# Varying a minibinder against an ankyrin repeat protein

The target is a bacterial ankyrin repeat domain-containing protein.

Target sequence: MPNDKSGTEHVPPDIFRAAENNDLEELAFALQSGQRLDHQREPDKMTPVHVAAALGHADFVRVSMEIHPQVAWIRDEMDRRPIEHANARNDQVIAGYLKEAMFQPPENAL

Starting binder sequence: SETPQEEFDYFLRIFKAFAEAFGRRLKKLVKDNPGDKKAITALAEAIVRTMSPLGPALLRAARAL

A model of the two together, with the target as the first chain:
Amino acid sequence: MPNDKSGTEHVPPDIFRAAENNDLEELAFALQSGQRLDHQREPDKMTPVHVAAALGHADFVRVSMEIHPQVAWIRDEMDRRPIEHANARNDQVIAGYLKEAMFQPPENAL
Amino acid sequence: SETPQEEFDYFLRIFKAFAEAFGRRLKKLVKDNPGDKKAITALAEAIVRTMSPLGPALLRAARAL
């Protein structure tokens, strides 16, 4: 098919694959299917935002912070927030998006 | 667990975030490539594909209110 990665095709969406590939279309399908940006996978407890920050995927991080800014505070198994992954890459663009999300008060504290 | 209102608000944020991201992309494309009908059409097609799951998701959340 000349078409794309729509959720009606061959492979179900995966929010972590979307993060790894900077794939906003797959992100949209994953979110619609009930997958969440605050999901911490085993065993490393990374969220999709941790993965995208670690890989330098600025568009994914920006959209994610607009949807669910509270994920910027979540710590993975190594006690790192997504911004520590961005800082390890010296990625000032991603760090900026994450700082903006972190400086806004959380809407829900959990 | 989330209430129906919290779930609706969540999908509304998702819809808004993607709409804003595509608004930025489209605005930049038109500014950088005025009159490029083929490029504008291609982006519009990508927007339709990407937004296609979000409308039904928001509608399902609204019906649960």

Every structure and effect on binding described here is a computed prediction, at best a reasonable guess, and none has been measured.

## The contact faces of the two helices

The first step changes the binder's arginine 13 to phenylalanine and leucine 54 to phenylalanine. Arg13, on helix 1, hydrogen-bonds to the backbone of target Ile67, while Leu54, on helix 2, rests on target Ala28. Compared with the starting design, our initial reference, the pair produces looser predicted binding. The variant cannot be placed reliably on the target, so neither new ring can be singled out.

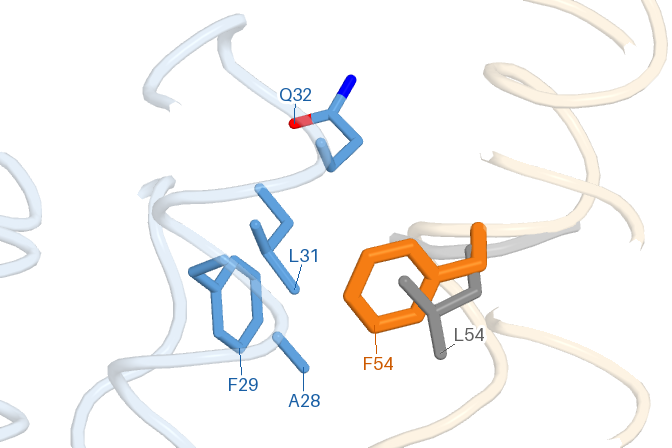
Leucine 54 to phenylalanine is overlaid on the reference pose, with the old side chain gray, the new one orange, and target Ala28, Phe29, Leu31 and Gln32 blue. Only one of the repeated predictions is pictured each time, with dashes for its possible hydrogen bonds; the text follows the consensus of the predictions, so the two can differ.

Next come alanine 17 to leucine and serine 52 to glutamate. Ala17, on helix 1, sits against target Glu66 and Ile67, and Ser52, on helix 2, has no lasting partner. The predicted change in binding is a decrease. No dependable binding geometry emerges. Leucine may crowd a spot that suits alanine, though the added charge could also be responsible.

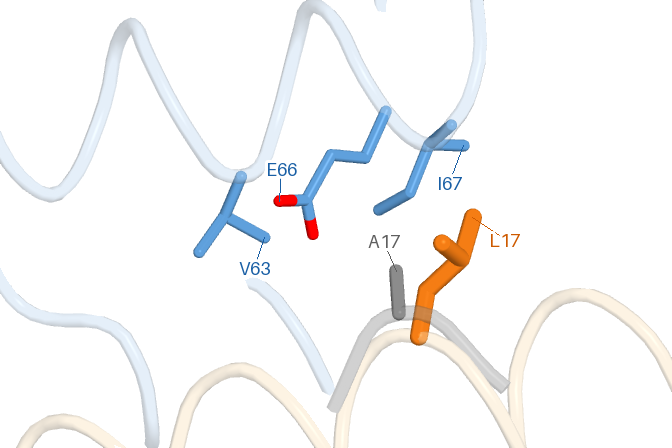
Alanine 17 to leucine is shown beside target Val63, Glu66 and Ile67.

Tyrosine 10 to isoleucine replaces a helix 1 ring that leans on target Arg36. What this does to modelled binding, relative to the reference, is reduce it. The binder's placement becomes uncertain, perhaps because a short, branched side chain cannot supply tyrosine's reach and flat surface.

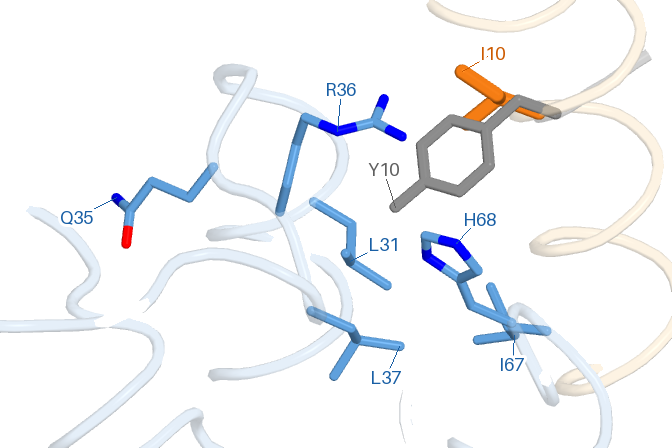
Tyrosine 10 to isoleucine is overlaid on the reference pose near target Leu31, Arg36 and Ile67.

## Helix 1 beside target Gln32

Phenylalanine 11 to tyrosine adds a hydroxyl to a ring that only grazes target Leu31 and Gln32. Carrying it, the binder is predicted to interact more strongly than the reference does, and this variant becomes the new reference. Tyr11 has no steady partner on the target, so the contacts do not explain the gain.

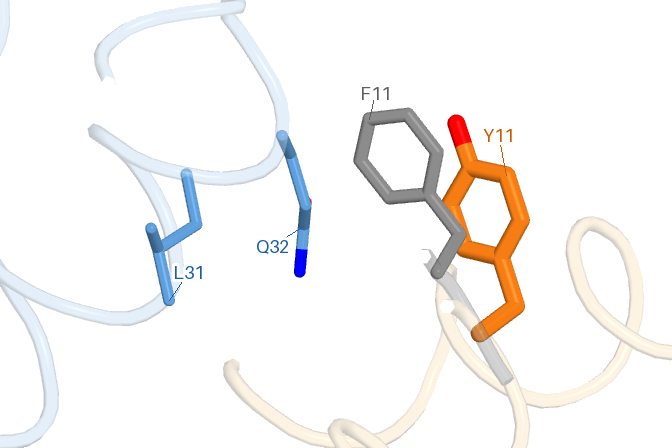
Phenylalanine 11 to tyrosine is shown with target Leu31 and Gln32.

The following step changes that same unengaged residue, tyrosine 11, to glutamine. In the prediction this seems to help binding greatly, and it is carried forward. Binder Gln11 hydrogen-bonds to target Gln32, suggesting that a flexible amide suits this polar neighbor better than either ring. Elsewhere, binder Tyr10 meets target Leu110, and contacts seen at the start return: binder Arg24 pairs with target Glu66, and binder Leu54 rests on target Ala28.

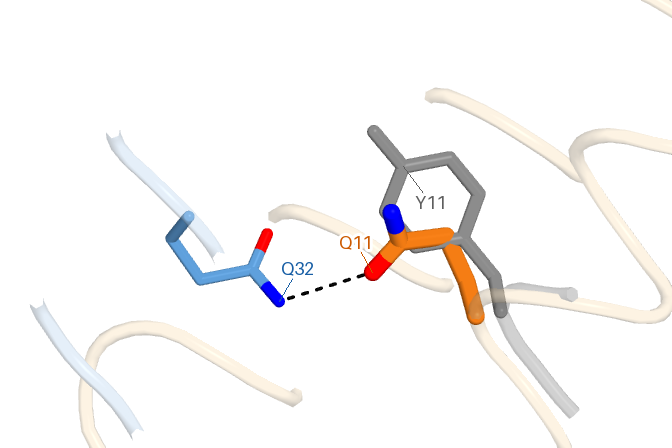
Tyrosine 11 to glutamine is shown with target Gln32.

## The hydrophobic patch and its charged rim

Phenylalanine 18 to lysine is paired with arginine 24 to lysine, both on helix 1. Phe18 covers target Leu24, Leu27, Ala28 and Val63. Binder Arg24 forms a salt bridge with target Glu66 and lies against target Arg62, despite their like charges. Compared with the reference, the pair produces much looser predicted binding, with no trustworthy bound arrangement. Burying a charge in a hydrophobic patch is a likely cause, although neither substitution is tested alone.

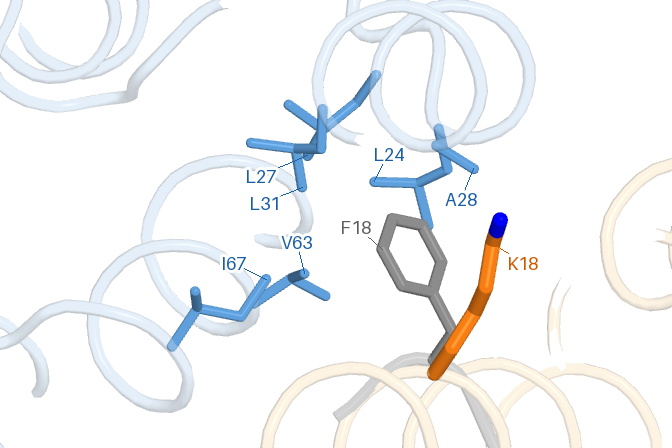
Phenylalanine 18 to lysine is overlaid on the reference pose among target Leu24, Leu27, Ala28 and Val63.

On helix 2, arginine 49 to methionine comes with serine 52 to tryptophan. Arg49 makes a salt bridge with target Glu25, and Ser52 now brushes target Phe29. The computed change in binding is a decrease. Met49 only skims target Phe29, Trp52 finds no stable contact, and binder Arg24 loses its bridge to target Glu66. Giving up a charge pair for so little packing may account for the decline.

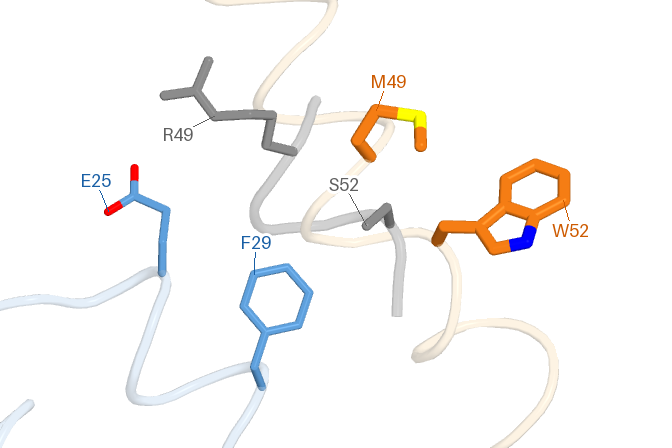
Arginine 49 to methionine and serine 52 to tryptophan are shown with target Glu25 and Phe29.

The next step combines arginine 24 to alanine with threonine 50 to asparagine. Arg24 engages target Arg62 and Glu66, while Thr50, on helix 2, sits against target Glu25. The variant's effect on predicted binding is to reduce it sharply. Asn50 keeps the contact with target Glu25 and adds a hydrogen bond to its backbone, but Ala24 has no partner, and binder Arg25 loses its salt bridge to target Asp59. The lost charge pairs may matter, though asparagine could share the blame.

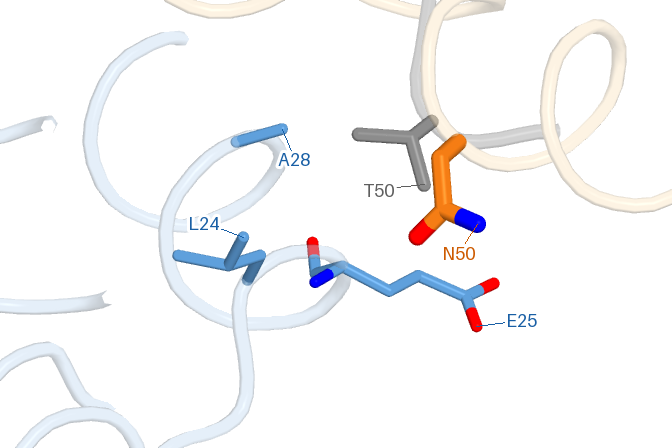
Threonine 50 to asparagine is shown with target Leu24, Glu25 and Ala28.

## The flanks near target Ile67 and Glu25

Tyrosine 10 to asparagine removes the ring that now rests on target Leu110. Carrying it, the binder forms a modelled interaction far weaker than that of the reference. Asn10 just reaches target Ile67. Binder Ile14 and Leu54 slip off target Leu31 and Ala28 respectively, binder Phe18 picks up target Ile67, and binder Arg24 switches from target Glu66 to Asp59. Together with the isoleucine result, this suggests that the large ring helps seat the whole binder.

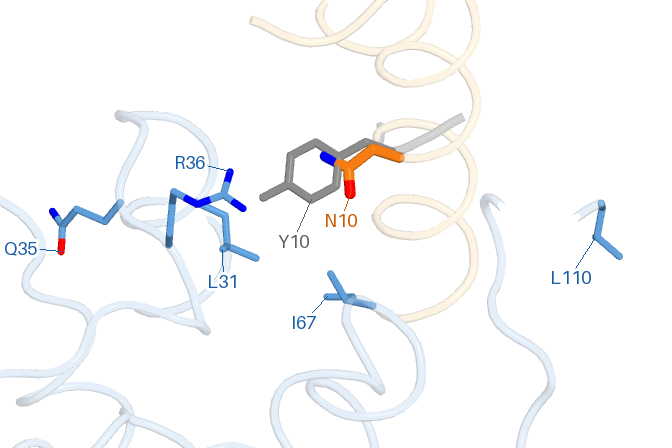
Tyrosine 10 to asparagine is shown with target Arg36, Ile67 and Leu110.

Threonine 50 to lysine puts a positive charge at a position touching target Glu25. In the prediction it seems to hurt binding badly. Lys50 lies against that glutamate without forming a salt bridge, and binder Arg49 loses its own bridge there. Binder Tyr10 and Arg24 also let go of target Leu110 and Glu66. The longer side chain probably disturbs an arrangement that already satisfies the nearby charge.

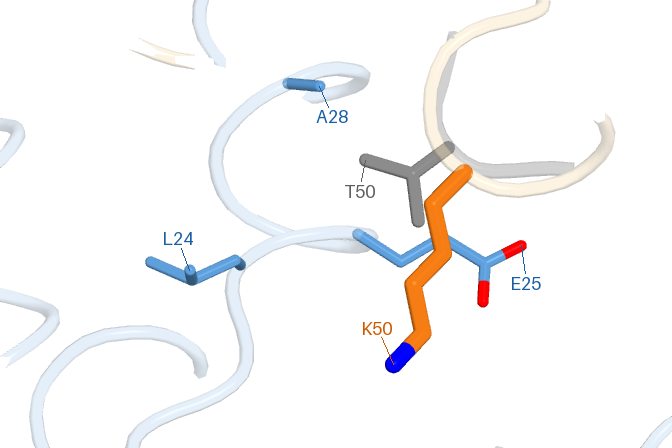
Threonine 50 to lysine is shown with target Leu24, Glu25 and Ala28.

Arginine 13 to histidine is tried with phenylalanine 18 to alanine. Arg13 lies along target Glu66 and bonds to the backbone of target Ile67, while Phe18 covers the hydrophobic patch. Against the reference, these substitutions produce much looser computed binding. The complex has no well-defined pose. Alanine plausibly leaves the patch underfilled, but the histidine ring may contribute too.

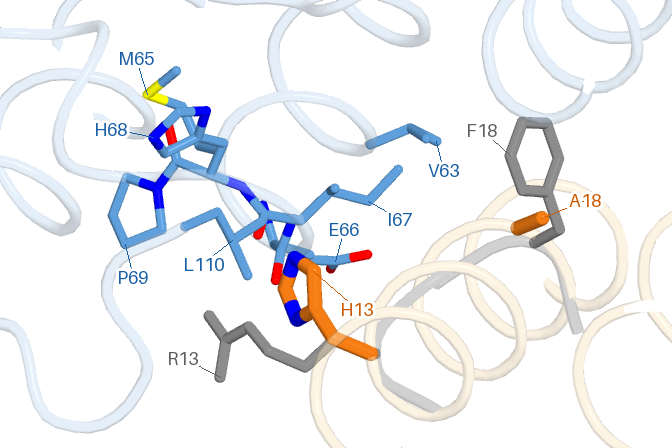
Phenylalanine 18 to alanine and arginine 13 to histidine are overlaid on the reference pose near target Val63, Glu66 and Ile67.

Arginine 13 to tyrosine, made alone, alters the same contact with target Glu66 and Ile67. The expected change in binding is a large decrease. With no reliable placement there are no new contacts to read. Either something arginine supplies is missed, or a bulky ring fits poorly here.

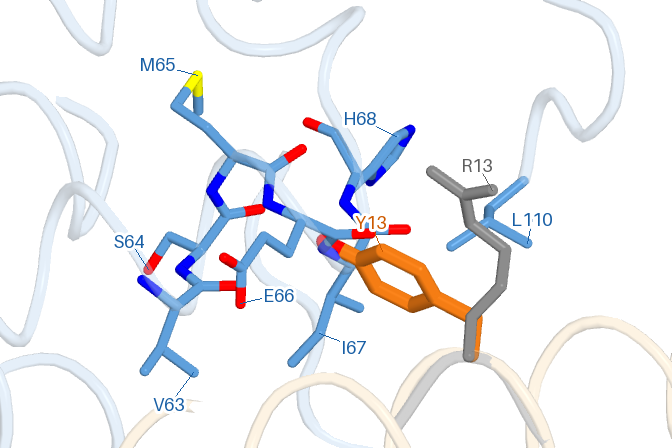
Arginine 13 to tyrosine is overlaid on the reference pose near target Glu66, Ile67 and Leu110.

## Along the target helix from Glu25 to Gln32

Phenylalanine 18 to isoleucine comes with proline 53 to valine. Phe18 spans target Leu24, Leu27, Ala28 and Val63, and Pro53, on helix 2, meets target Phe29 and Gln32. What the pair does to predicted binding is improve it greatly, and both substitutions enter the reference.

Ile18 covers just target Leu27 and Ala28, and Val53 keeps proline's partners. Binder Ala17 gains packing against target Val63 and Glu66, as does binder Phe22 against target Glu25. Meanwhile, binder Thr50 eases off target Glu25, and binder Arg24 gives up its bridge to target Glu66, which therefore looks dispensable. A compact hydrophobic residue may let helix 1 settle closer, and valine may favor a more regular helix 2, but their contributions cannot be separated.

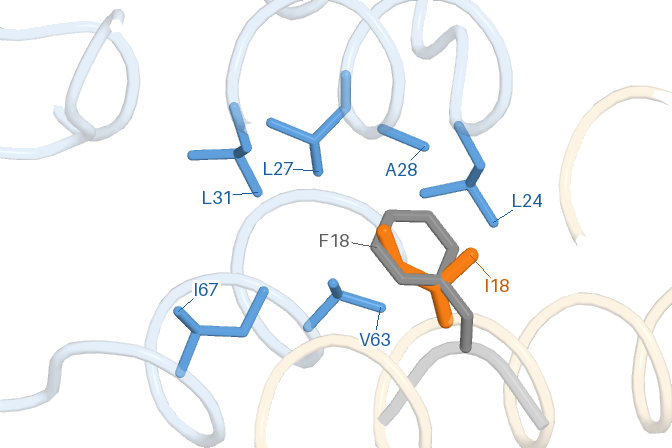
Phenylalanine 18 to isoleucine is shown among target Leu24, Leu27, Ala28 and Val63.

Next are phenylalanine 8 to tyrosine and alanine 46 to lysine. Phe8, on helix 1, has no consistent target contact, and Ala46, on helix 2, lightly touches target Glu25. Carrying both, the binder forms a predicted interaction that roughly matches that of the reference, so neither is kept. Tyr8 remains unengaged, while Lys46 packs against target Glu25 as binder Phe22 and Arg49 cease to. The exchange may simply cancel out.

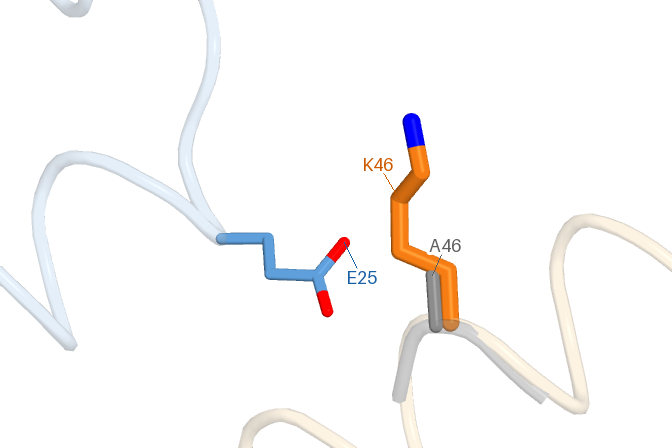
Alanine 46 to lysine is shown beside target Glu25.

## Around binder positions 13, 14 and 50

Arginine 13 to tyrosine is now combined with threonine 50 to histidine. In this reference, Arg13 bonds to the backbone of target Ile67, and Thr50 skims target Glu25, Ala28 and Phe29. The pair seems to hurt modelled binding severely, leaving no convincing bound structure. Tyrosine's earlier result suggests it could cause this alone, so histidine's part is unclear.

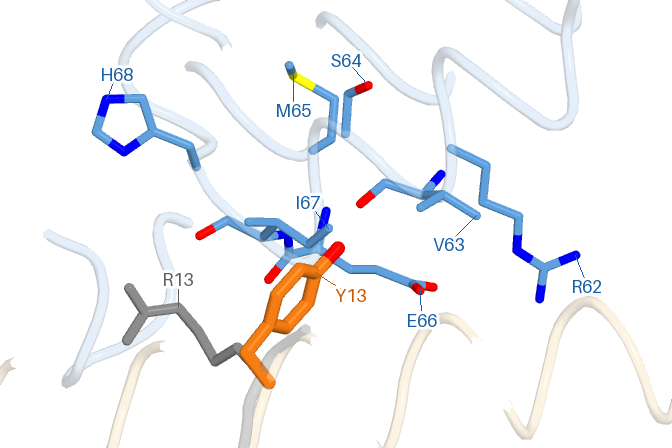
Arginine 13 to tyrosine is overlaid on the reference pose near target Val63, Glu66 and Ile67.

Arginine 13 to aspartate reverses the charge of the residue bonded to target Ile67. Compared with the reference, it produces about equivalent predicted binding, and arginine stays. Asp13 makes only glancing contact with target Glu66 and Ile67. Neither the positive charge nor the hydrogen bond appears essential, which points to the ring's bulk or shape as the trouble with tyrosine.

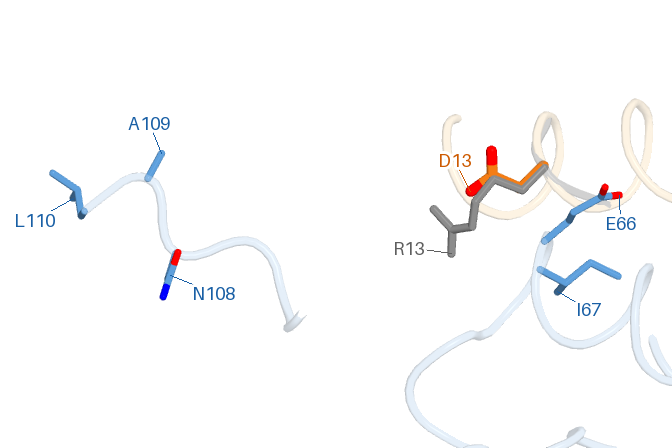
Arginine 13 to aspartate is shown with target Glu66, Ile67 and Leu110.

Isoleucine 14 to histidine accompanies arginine 24 to tryptophan on helix 1. Ile14 nestles against target Leu31 and Ile67, while Arg24 lies along target Arg62 and now pairs with target Asp59. The predicted change in binding is a steep decrease. His14 retains isoleucine's partners and hydrogen-bonds to target Gln32, and binder Ile18 reaches target Ile67, but Trp24 hardly meets target Arg62. The lost salt bridge, a polar ring between hydrophobic neighbors, or both may outweigh the additions.

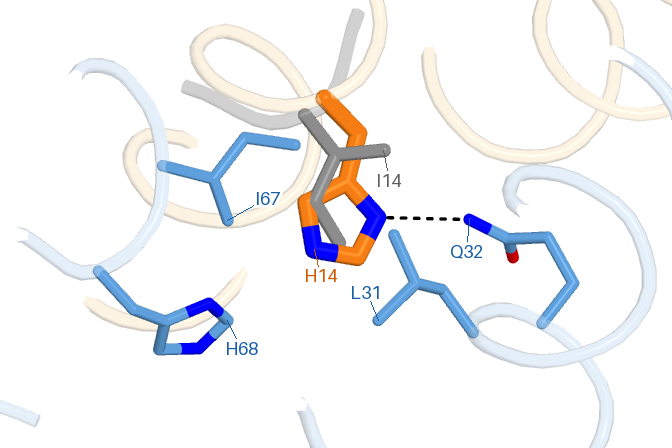
Isoleucine 14 to histidine is shown with target Leu31, Gln32 and Ile67.

Threonine 50 to phenylalanine enlarges a side chain in light contact with target Glu25, Ala28 and Phe29. Its effect on computed binding, relative to the reference, is to reduce it. Phe50 touches those residues just as lightly, and binder Arg25 loses a hydrogen bond to target Asn22. The extra bulk may shift the binder without adding useful packing.

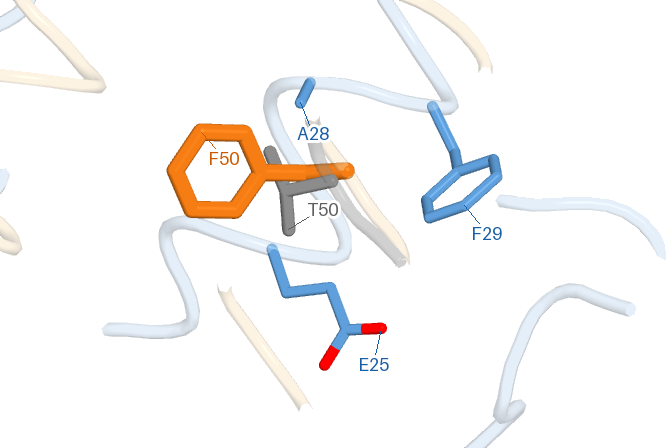
Threonine 50 to phenylalanine is shown with target Glu25, Ala28 and Phe29.

## The interface as a whole

The best design in the series carries phenylalanine 11 to glutamine, phenylalanine 18 to isoleucine and proline 53 to valine. It has a confidently modelled interface and is predicted to bind far better than the start.

Final binder sequence: SETPQEEFDYQLRIFKAIAEAFGRRLKKLVKDNPGDKKAITALAEAIVRTMSVLGPALLRAARAL

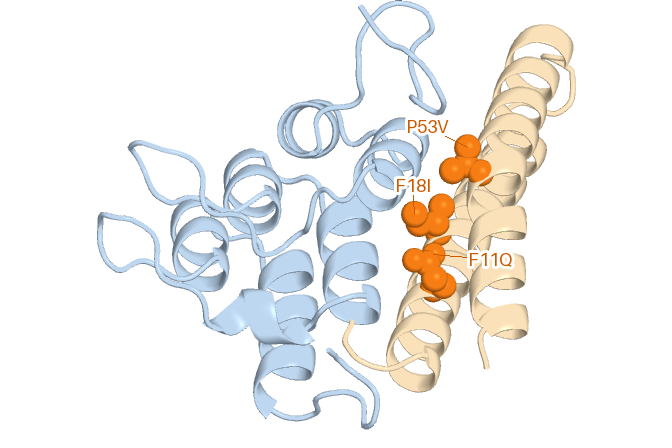
The final complex shows the target in pale blue and the binder in pale orange, with side chains that differ from the start as orange spheres.

The predictions favor a compact hydrophobic center. Binder Ile14, Ala17 and Ile18 cover target Leu27, Ala28, Leu31, Val63 and Ile67. Beside them, binder Phe22 meets target Leu24 and Glu25, and binder Val53 and Leu54 cover target Ala28, Phe29 and Gln32.

Around that center, they favor tyrosine at binder position 10, an amide at 11 to bond with target Gln32, and a small residue such as threonine at 50. Binder arginines at 24 and 25 pair with target Asp59, and the one at 49 pairs with target Glu25, although none is tested in isolation. Binder position 13 accepts either arginine or aspartate.

The clearest things to avoid in the binder are a ring at 13, a smaller replacement for Tyr10, and long or bulky side chains at 50. On the less direct evidence of paired substitutions, the predictions also discourage a polar residue at 14, a larger one at 17, a charged or tiny one at 18, and replacing Arg24 or Arg49.